# Designing a nanobody against an RNA polymerase alpha domain

The target is an RNA polymerase alpha subunit C-terminal domain-containing protein from the Sinorhizobium/Ensifer group.

Target sequence: MDTKLADLKLTPWLLDELNQLGYEVVGDMQHLPAEEMLRIPGMGGHCYRKIAKALEREPFPDVKKRVRR

Starting nanobody, numbered sequentially along the chain: EVQLVESGGGVVQPGGSLRLSCAASGSISNILLMAWYRQAPGKQRELVALINIGGITRSADSVKGRFTISRVNAKDTVYLQMNSLRPEDTALYYCYMRQRSGSRWEKYWGQGTLVTVSS

In silico complex, binder last:
């Protein structure tokens, strides 16, 4: 949760965008649903997976179970 | 096109309170950040407070504990509650928004609302 986003080896431009949006550490993103996280400019699947791993959550939970509701 | 309309500025005594409002209109799709900046005479524009879609708020050290930024999701409206106002808070206060519209990232500024703190 205190891990700096700068330490996740994200692309430099995504890191800059995250900092400009007020996110500095992994824990700052803990309440952001995957859908909203993926809307952030420059957020691709690889960087998203790195952040999800640092948050200790499944990067792509069972989409069929999630969307069927 | 998004337009930002500020309101709530005025003249207030030291120690008083004001609530600034900023309403966004137009084609709003994905708000990434809402913020308040201010510019005092002879100074550069500075961030006062921000709120992002992840629920993170940040504020300048000079206003911590006195100013609170908040957002109403259903109205795309951001507020700045300003308590314990000081003469050094006198400035033109600007609403600022970042959004994603389709494949473009857009930044919008309001025209500003004046806050004057004097006895």
């Amino acid at each position: 949760m205190d891990t700096k986003l700068a330490d996740l080896k994200l692309t430099p431009w995504l890191l800059d965008e995250l900092n400009q949006l007020g996110y500095e550490v992994v824990g700052d993103m803990q309440h952001l649903p995957a859908e909203e996280m993926l809307r952030i400019p420059g957020m691709g699947g690889h960087c998203y997976r790195k952040i999800a791993k640092a948050l200790e959550r499944e990067p792509f939970p069972d989409v069929k179970k999630r969307v069927r509701r | 096109e998004v337009q930002l309309v500020e309101s709530g500025g005025g003249v207030v005594q030291p120690g008083g309170s004001l609530r600034l409002s900023c309403a966004a209109s137009g084609s709003i799709s994905n708000i990434l950040l809402m913020a308040w900046y201010r510019q005092a005479p002879g100074k550069q524009r500075e961030l006062v407070a921000l709120i992002n879609i992840g629920g993170i708020t940040r504020s300048a050290d000079s206003v911590k504990g006195r100013f609170t930024i908040s957002r109403v999701n259903a109205k795309d409206t951001v507020y700045l509650q300003m308590n314990s106002l000081r003469p050094e808070d006198t400035a033109l206060y600007y609403c600022y928004m970042r959004q994603r519209s389709g494949s473009r990232w857009e930044k919008y500024w309001g025209q500003g609302t004046l806050v004057t703190v004097s006895s």

All structures and binding outcomes here are computed predictions, with no experimental measurements behind them.

## Design 1: I53W

True or false: I53W strengthens binding to the target.

Result: False; predicted binding is essentially unchanged. Binder Ile53, in CDR2, only grazes target Tyr23, Leu32 and Glu36, and tryptophan just brushes the first two. The larger ring apparently finds nothing more to grip, and the starting design stays.

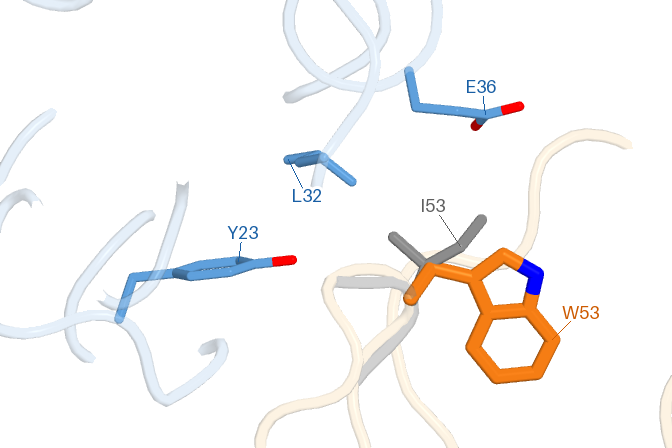
I53W, with the old side chain gray, the new one orange, and target Tyr23, Leu32 and Glu36 blue. Dashes in these pictures mark polar contacts in a single prediction; the text counts only contacts that most of the models share.

## Design 2: N30D/L33V/R98A

What does N30D/L33V/R98A do to target engagement?

Result: Probably very little. In CDR1, Asp30 forms a salt bridge with target Arg39 where asparagine had no lasting partner, and Val33 keeps leucine's contact with target Leu21. In CDR3, Ala98 gives up arginine's salt bridge to target Glu17.

Elsewhere, binder Leu32 and Leu50 settle against target Leu21, and binder Arg58 pairs with target Glu24. Gains and losses may cancel, and the changes are not kept.

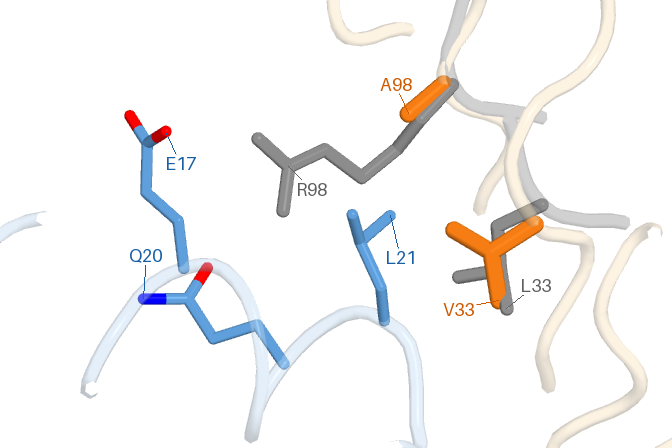
L33V and R98A beside target Glu17, Gln20 and Leu21.

## Design 3: I56G/R98E

Should I expect I56G/R98E to leave binding intact, or change it?

Result: Expect a change for the worse. Beforehand, Ile56 in CDR2 rests against target Tyr23 and Asp28, and binder Arg98 pairs with target Glu17. The variant cannot be placed reliably, but glycine plausibly removes packing while glutamate faces a like charge. Both changes are dropped.

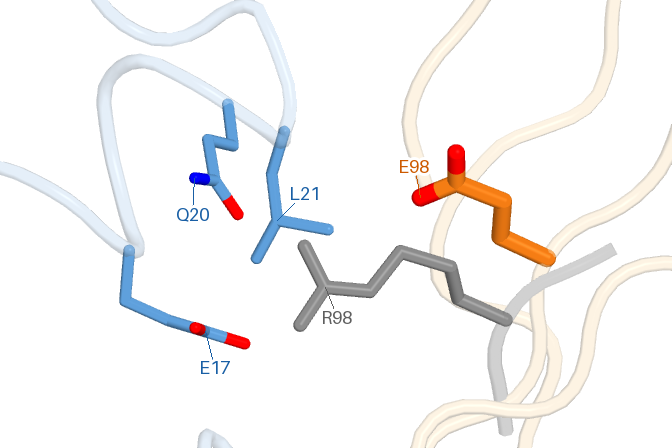
R98E with target Glu17, Gln20 and Leu21.

## Design 4: R98G/R100K

Is the interaction likely to be reinforced by R98G/R100K?

Result: No, it is predicted to be undermined. Glycine cannot replace binder Arg98's salt bridge to target Glu17 and may loosen CDR3, while binder Arg100 only skims target Arg39 to begin with. With no dependable model of the new complex, the cause stays open. The starting design stands.

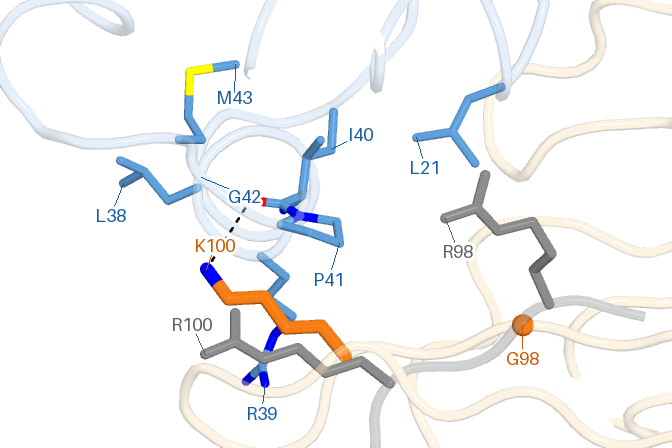
R98G and R100K near target Leu21, Arg39, Ile40 and Pro41.

## Design 5: S103R

Can I order S103R without worrying about losing binding?

Result: Yes, going by the prediction, binding should improve. Neither serine nor arginine at this CDR3 position holds a steady contact, so local contacts do not explain the gain. Elsewhere, binder Arg58 adds a salt bridge to target Glu24. This becomes the best design so far.

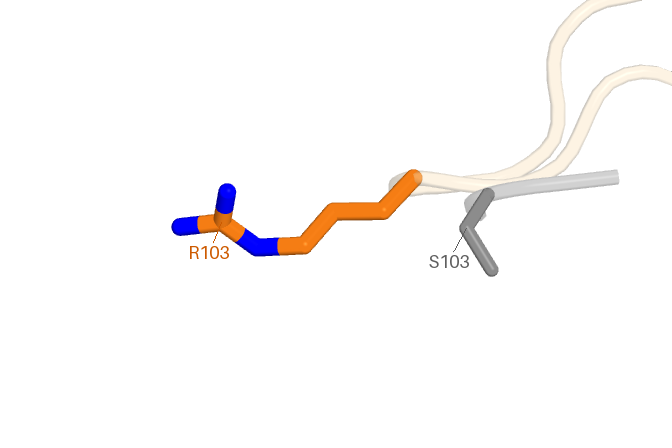
S103R, with no target residue close enough to draw.

## Design 6: L32Q/R98W/R100K

True or false: L32Q/R98W/R100K strengthens binding to the target.

Result: False; predicted binding gets weaker. Binder Leu32 lies against target Pro41, whereas polar glutamine only brushes target Leu21 and Glu36. Binder Trp98 still touches target Glu17 and Leu21 but cannot form arginine's salt bridge, and binder Lys100 stays against target Arg39. Lost nonpolar packing and lost charge pairing may both contribute, and the set is discarded.

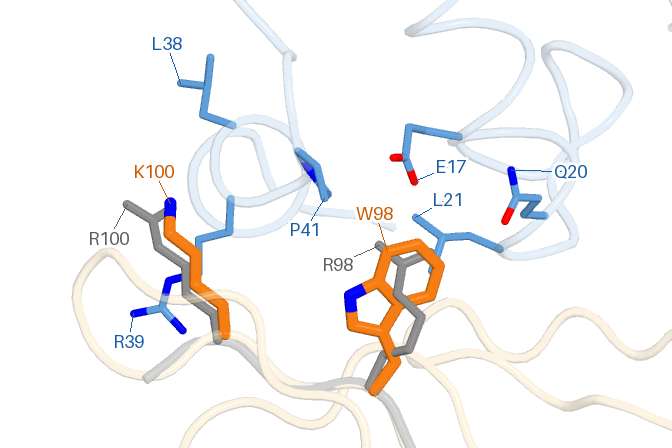
R98W and R100K among target Glu17, Leu21, Arg39 and Pro41.

## Design 7: G54D

What consequence would you predict for target engagement from G54D?

Result: Much weaker engagement is predicted. The backbone of Gly54, in CDR2, hydrogen bonds to target Tyr23, and the variant has no trustworthy bound arrangement. Aspartate may be poorly tolerated so close to that ring and to acidic target Asp28. The change is rejected.

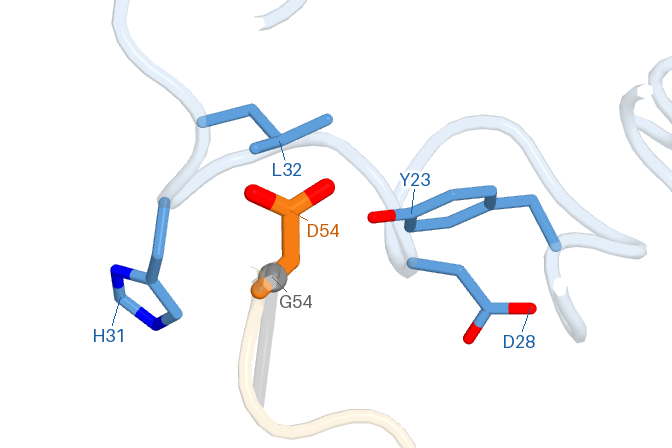
G54D laid onto the earlier design's pose, with target Tyr23, Asp28, His31 and Leu32.

## Design 8: L50I/G54S

Should I expect L50I/G54S to preserve binding, or alter it?

Result: Expect it to be far worse. Binder Leu50 covers target Leu21 and Gly22, next to binder Gly54's bond with target Tyr23. Isoleucine branches closer to the backbone and serine adds a polar group, so either could disturb this patch, though the new contacts are uncertain. Neither is kept.

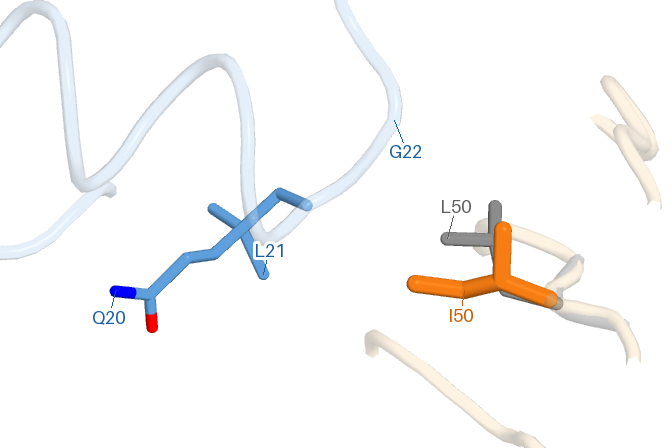
L50I laid onto the earlier design's pose, with target Gln20, Leu21 and Gly22.

## Design 9: L50V/G54P/R100E

Is L50V/G54P/R100E likely to reinforce the interaction?

Result: No, the modelled interaction is severely undermined. Valine shortens the binder side chain over target Leu21 and Gly22, proline replaces the glycine bonded to target Tyr23, and glutamate reverses the charge beside target Arg39. That reversal looks attractive on paper, but no reliable complex emerges and the three effects cannot be separated. All are left behind.

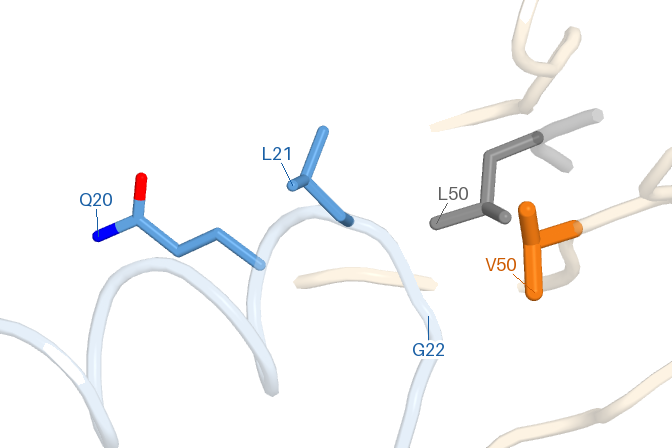
L50V beside target Gln20, Leu21 and Gly22.

## Design 10: I56L

Can I order I56L without risking binding?

Result: No, binding is predicted to drop. Binder Leu56 retains isoleucine's contacts with target Tyr23 and Asp28 and also reaches Gly22, but binder Gly54 loses its hydrogen bond to that tyrosine. The different branching may nudge CDR2 out of position, so isoleucine stays.

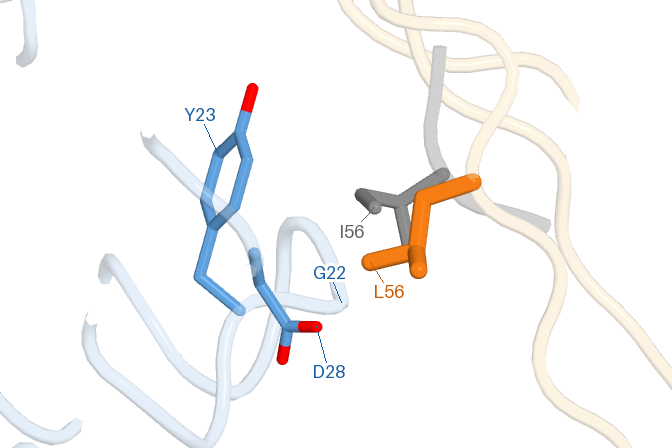
I56L with target Gly22, Tyr23 and Asp28.

## Design 11: W105Y

True or false: W105Y strengthens binding to the target.

Result: True, predicted binding improves. Both aromatic residues at this CDR3 position hydrogen bond to the backbone of target Arg39 and lie against Ile40 and Pro41. The smaller ring may fit more comfortably, although the contacts show no difference. W105Y joins S103R in the best design so far.

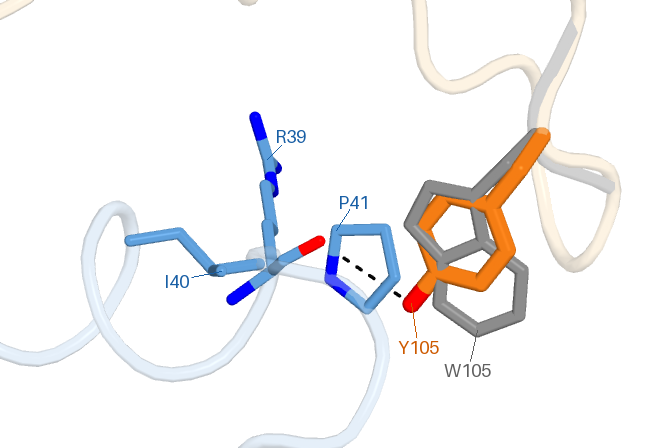
W105Y with target Arg39, Ile40 and Pro41.

## Design 12: L33V

What would you predict for target engagement after L33V alone?

Result: Weaker engagement is expected. Binder Leu33 presses on target Leu21, while the shorter valine only grazes target Gln20. Binder Leu32 moves from target Pro41 to Leu21, and binder Asn30 and Asn52 lose their packing against target Arg39 and Tyr23, respectively. The shorter reach seems to unsettle its neighbours, and leucine is retained.

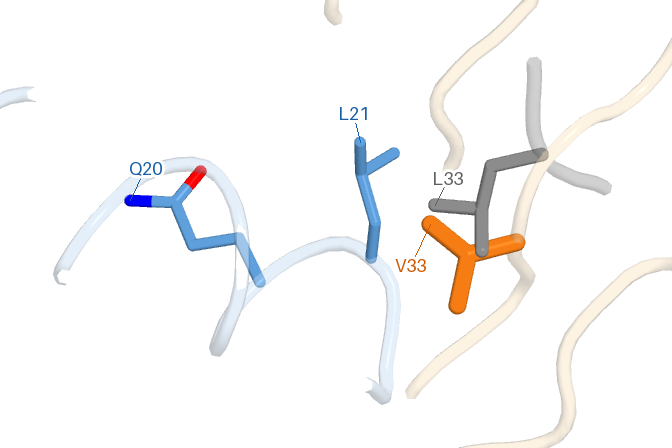
L33V near target Gln20 and Leu21.

## Design 13: G54P/R100I

Should I expect G54P/R100I to leave binding intact, or change it?

Result: Expect a change for the better. Binder Pro54 trades glycine's hydrogen bond for packing against target Tyr23. Binder Ile100 loses arginine's bond to the backbone of target Arg39, but leans on both Arg39 and Pro41 without bringing a like charge.

Binder Leu32 moves from target Pro41 to Leu21, and binder Arg98 from target Leu21 to Gln20. Binder Ile53 meets target Leu32, while binder Tyr105 leaves target Ile40. Better nonpolar fit may explain the gain, and both changes carry forward. Proline's presence in design 9 evidently does not rule it out.

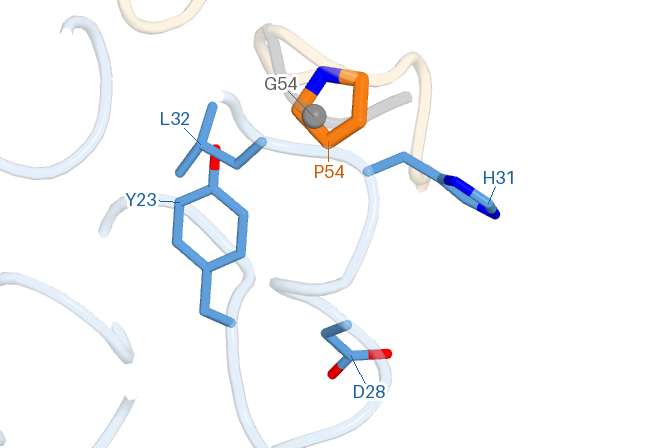
G54P beside target Tyr23, Asp28, His31 and Leu32.

## Design 14: P54D

Is the interaction likely to be reinforced by P54D?

Result: No, it is predicted to be greatly undermined. Binder Asp54 hydrogen bonds to target Tyr23 in place of proline's packing. Binder Asn30, Leu32 and Ile53 all lose contacts, though binder Ile100 and Gly102 gain some. As in design 7, a negative charge near target Asp28 may be costly. Proline stays.

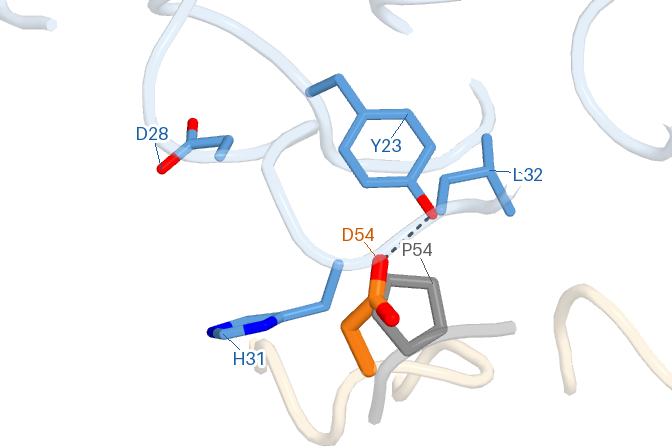
P54D with target Tyr23, Asp28, His31 and Leu32.

## Design 15: L33V

With binder Pro54 and Ile100 in place, can I order L33V without losing binding?

Result: No, predicted binding drops sharply. Binder Val33 touches target Leu21 as leucine does, and only binder Asn30's packing against target Arg39 disappears. The contacts hardly explain so large a loss. The change is not adopted.

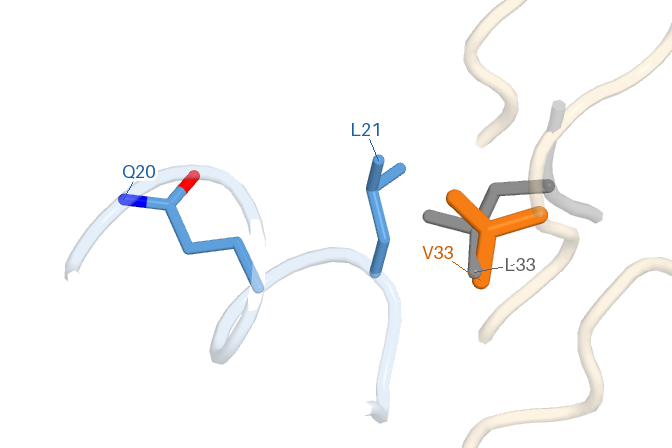
L33V beside target Gln20 and Leu21.

## Design 16: N30R/P54D

True or false: N30R/P54D strengthens binding to the target.

Result: False; computed binding gets much weaker. Binder position 30 swaps packing against target Arg39 for a salt bridge with Glu36, and binder Asp54 again replaces packing with a hydrogen bond to target Tyr23. Binder Ile53 and Ile100 lose target Leu32 and Pro41, respectively. Design 14 suggests aspartate is the main cause, and the pair is dropped.

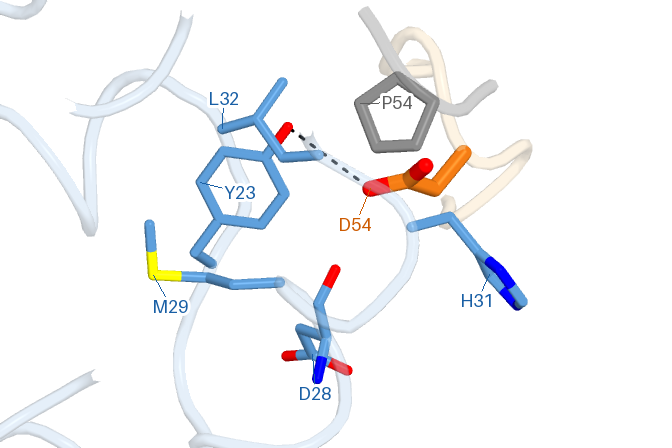
P54D among target Tyr23, Asp28, Met29, His31 and Leu32.

## Design 17: L33V/I53S/R98A

What is the consequence of L33V/I53S/R98A for target engagement?

Result: Stronger engagement is predicted. Binder Val33 keeps the contact with target Leu21, and binder Ser53 exchanges packing against target Leu32 for a hydrogen bond to His31. Binder Ala98 surrenders arginine's links to target Glu17 and Gln20 and merely skims Leu21.

The nanobody shifts. Its Pro54 moves from target Tyr23 to His31, its Asn52 stops packing against that tyrosine, and its Asn30 leaves target Arg39 to bond with Glu36, which binder Ile100 also reaches. Three smaller side chains may together permit this new seating, and all carry forward.

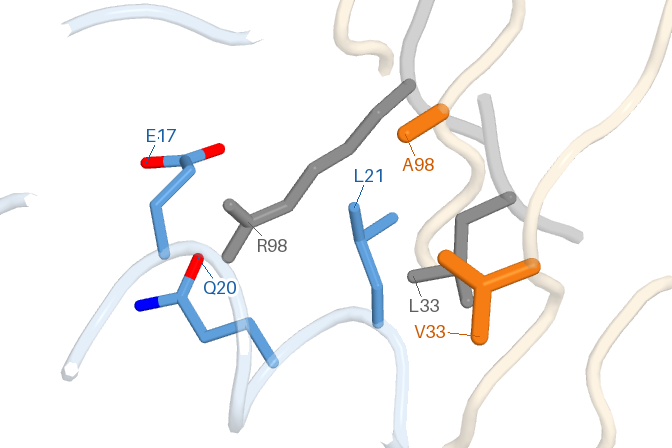
L33V and R98A with target Glu17, Gln20 and Leu21.

## Design 18: I28V/N30R

Should I expect I28V/N30R to leave binding intact, or change it?

Result: Expect it to stay about the same. Neither isoleucine nor valine at CDR1 position 28 has a steady partner. Binder Arg30 replaces asparagine's hydrogen bond to target Glu36 with packing and a salt bridge, apparently an even trade. Neither change is kept.

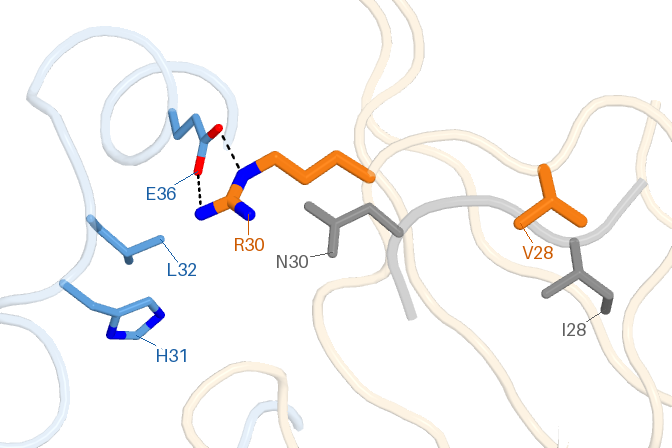
I28V and N30R with target His31, Leu32 and Glu36.

## What this target wants from a binder

The overall best is design 17, which carries L33V/I53S/G54P/R98A/R100I/S103R/W105Y. It is predicted to bind far better than the start, with a confidently modelled interface.

Final sequence: EVQLVESGGGVVQPGGSLRLSCAASGSISNILVMAWYRQAPGKQRELVALINSPGITRSADSVKGRFTISRVNAKDTVYLQMNSLRPEDTALYYCYMAQISGRRYEKYWGQGTLVTVSS

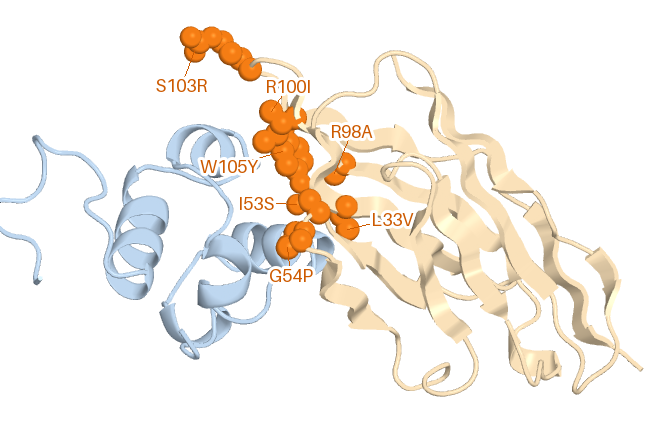
The final complex, with the target pale blue, the binder pale orange, and side chains that differ from the start as orange spheres.

The predictions favor nonpolar cover for target Leu21 and Gly22, supplied by binder Leu32, Val33 and Leu50. Binder Asn52 and Arg58 hydrogen bond to that stretch of backbone, and Arg58 also pairs with target Glu24 and Asp28. Binder Ile56 rests on target Asp28, while small, polar Ser53 and rigid Pro54 in the binder meet target His31. Either asparagine or arginine at binder position 30 suits target Glu36.

In CDR3, they favor hydrophobic Ile100 against target Glu36 and Arg39, and aromatic Tyr105 across target Leu21 and Arg39 through Pro41. Binder Arg103 ends up against target Arg39 despite the like charge, bonding through its backbone. With binder Arg98 gone, binder Tyr105 and Lys107 engage target Glu17.

They disfavor aspartate at binder position 54 and leucine at 56. Replacing binder Leu50 also looks risky, though it is never tested alone. Avoid L33V on its own, since the predictions favor it only together with I53S and R98A.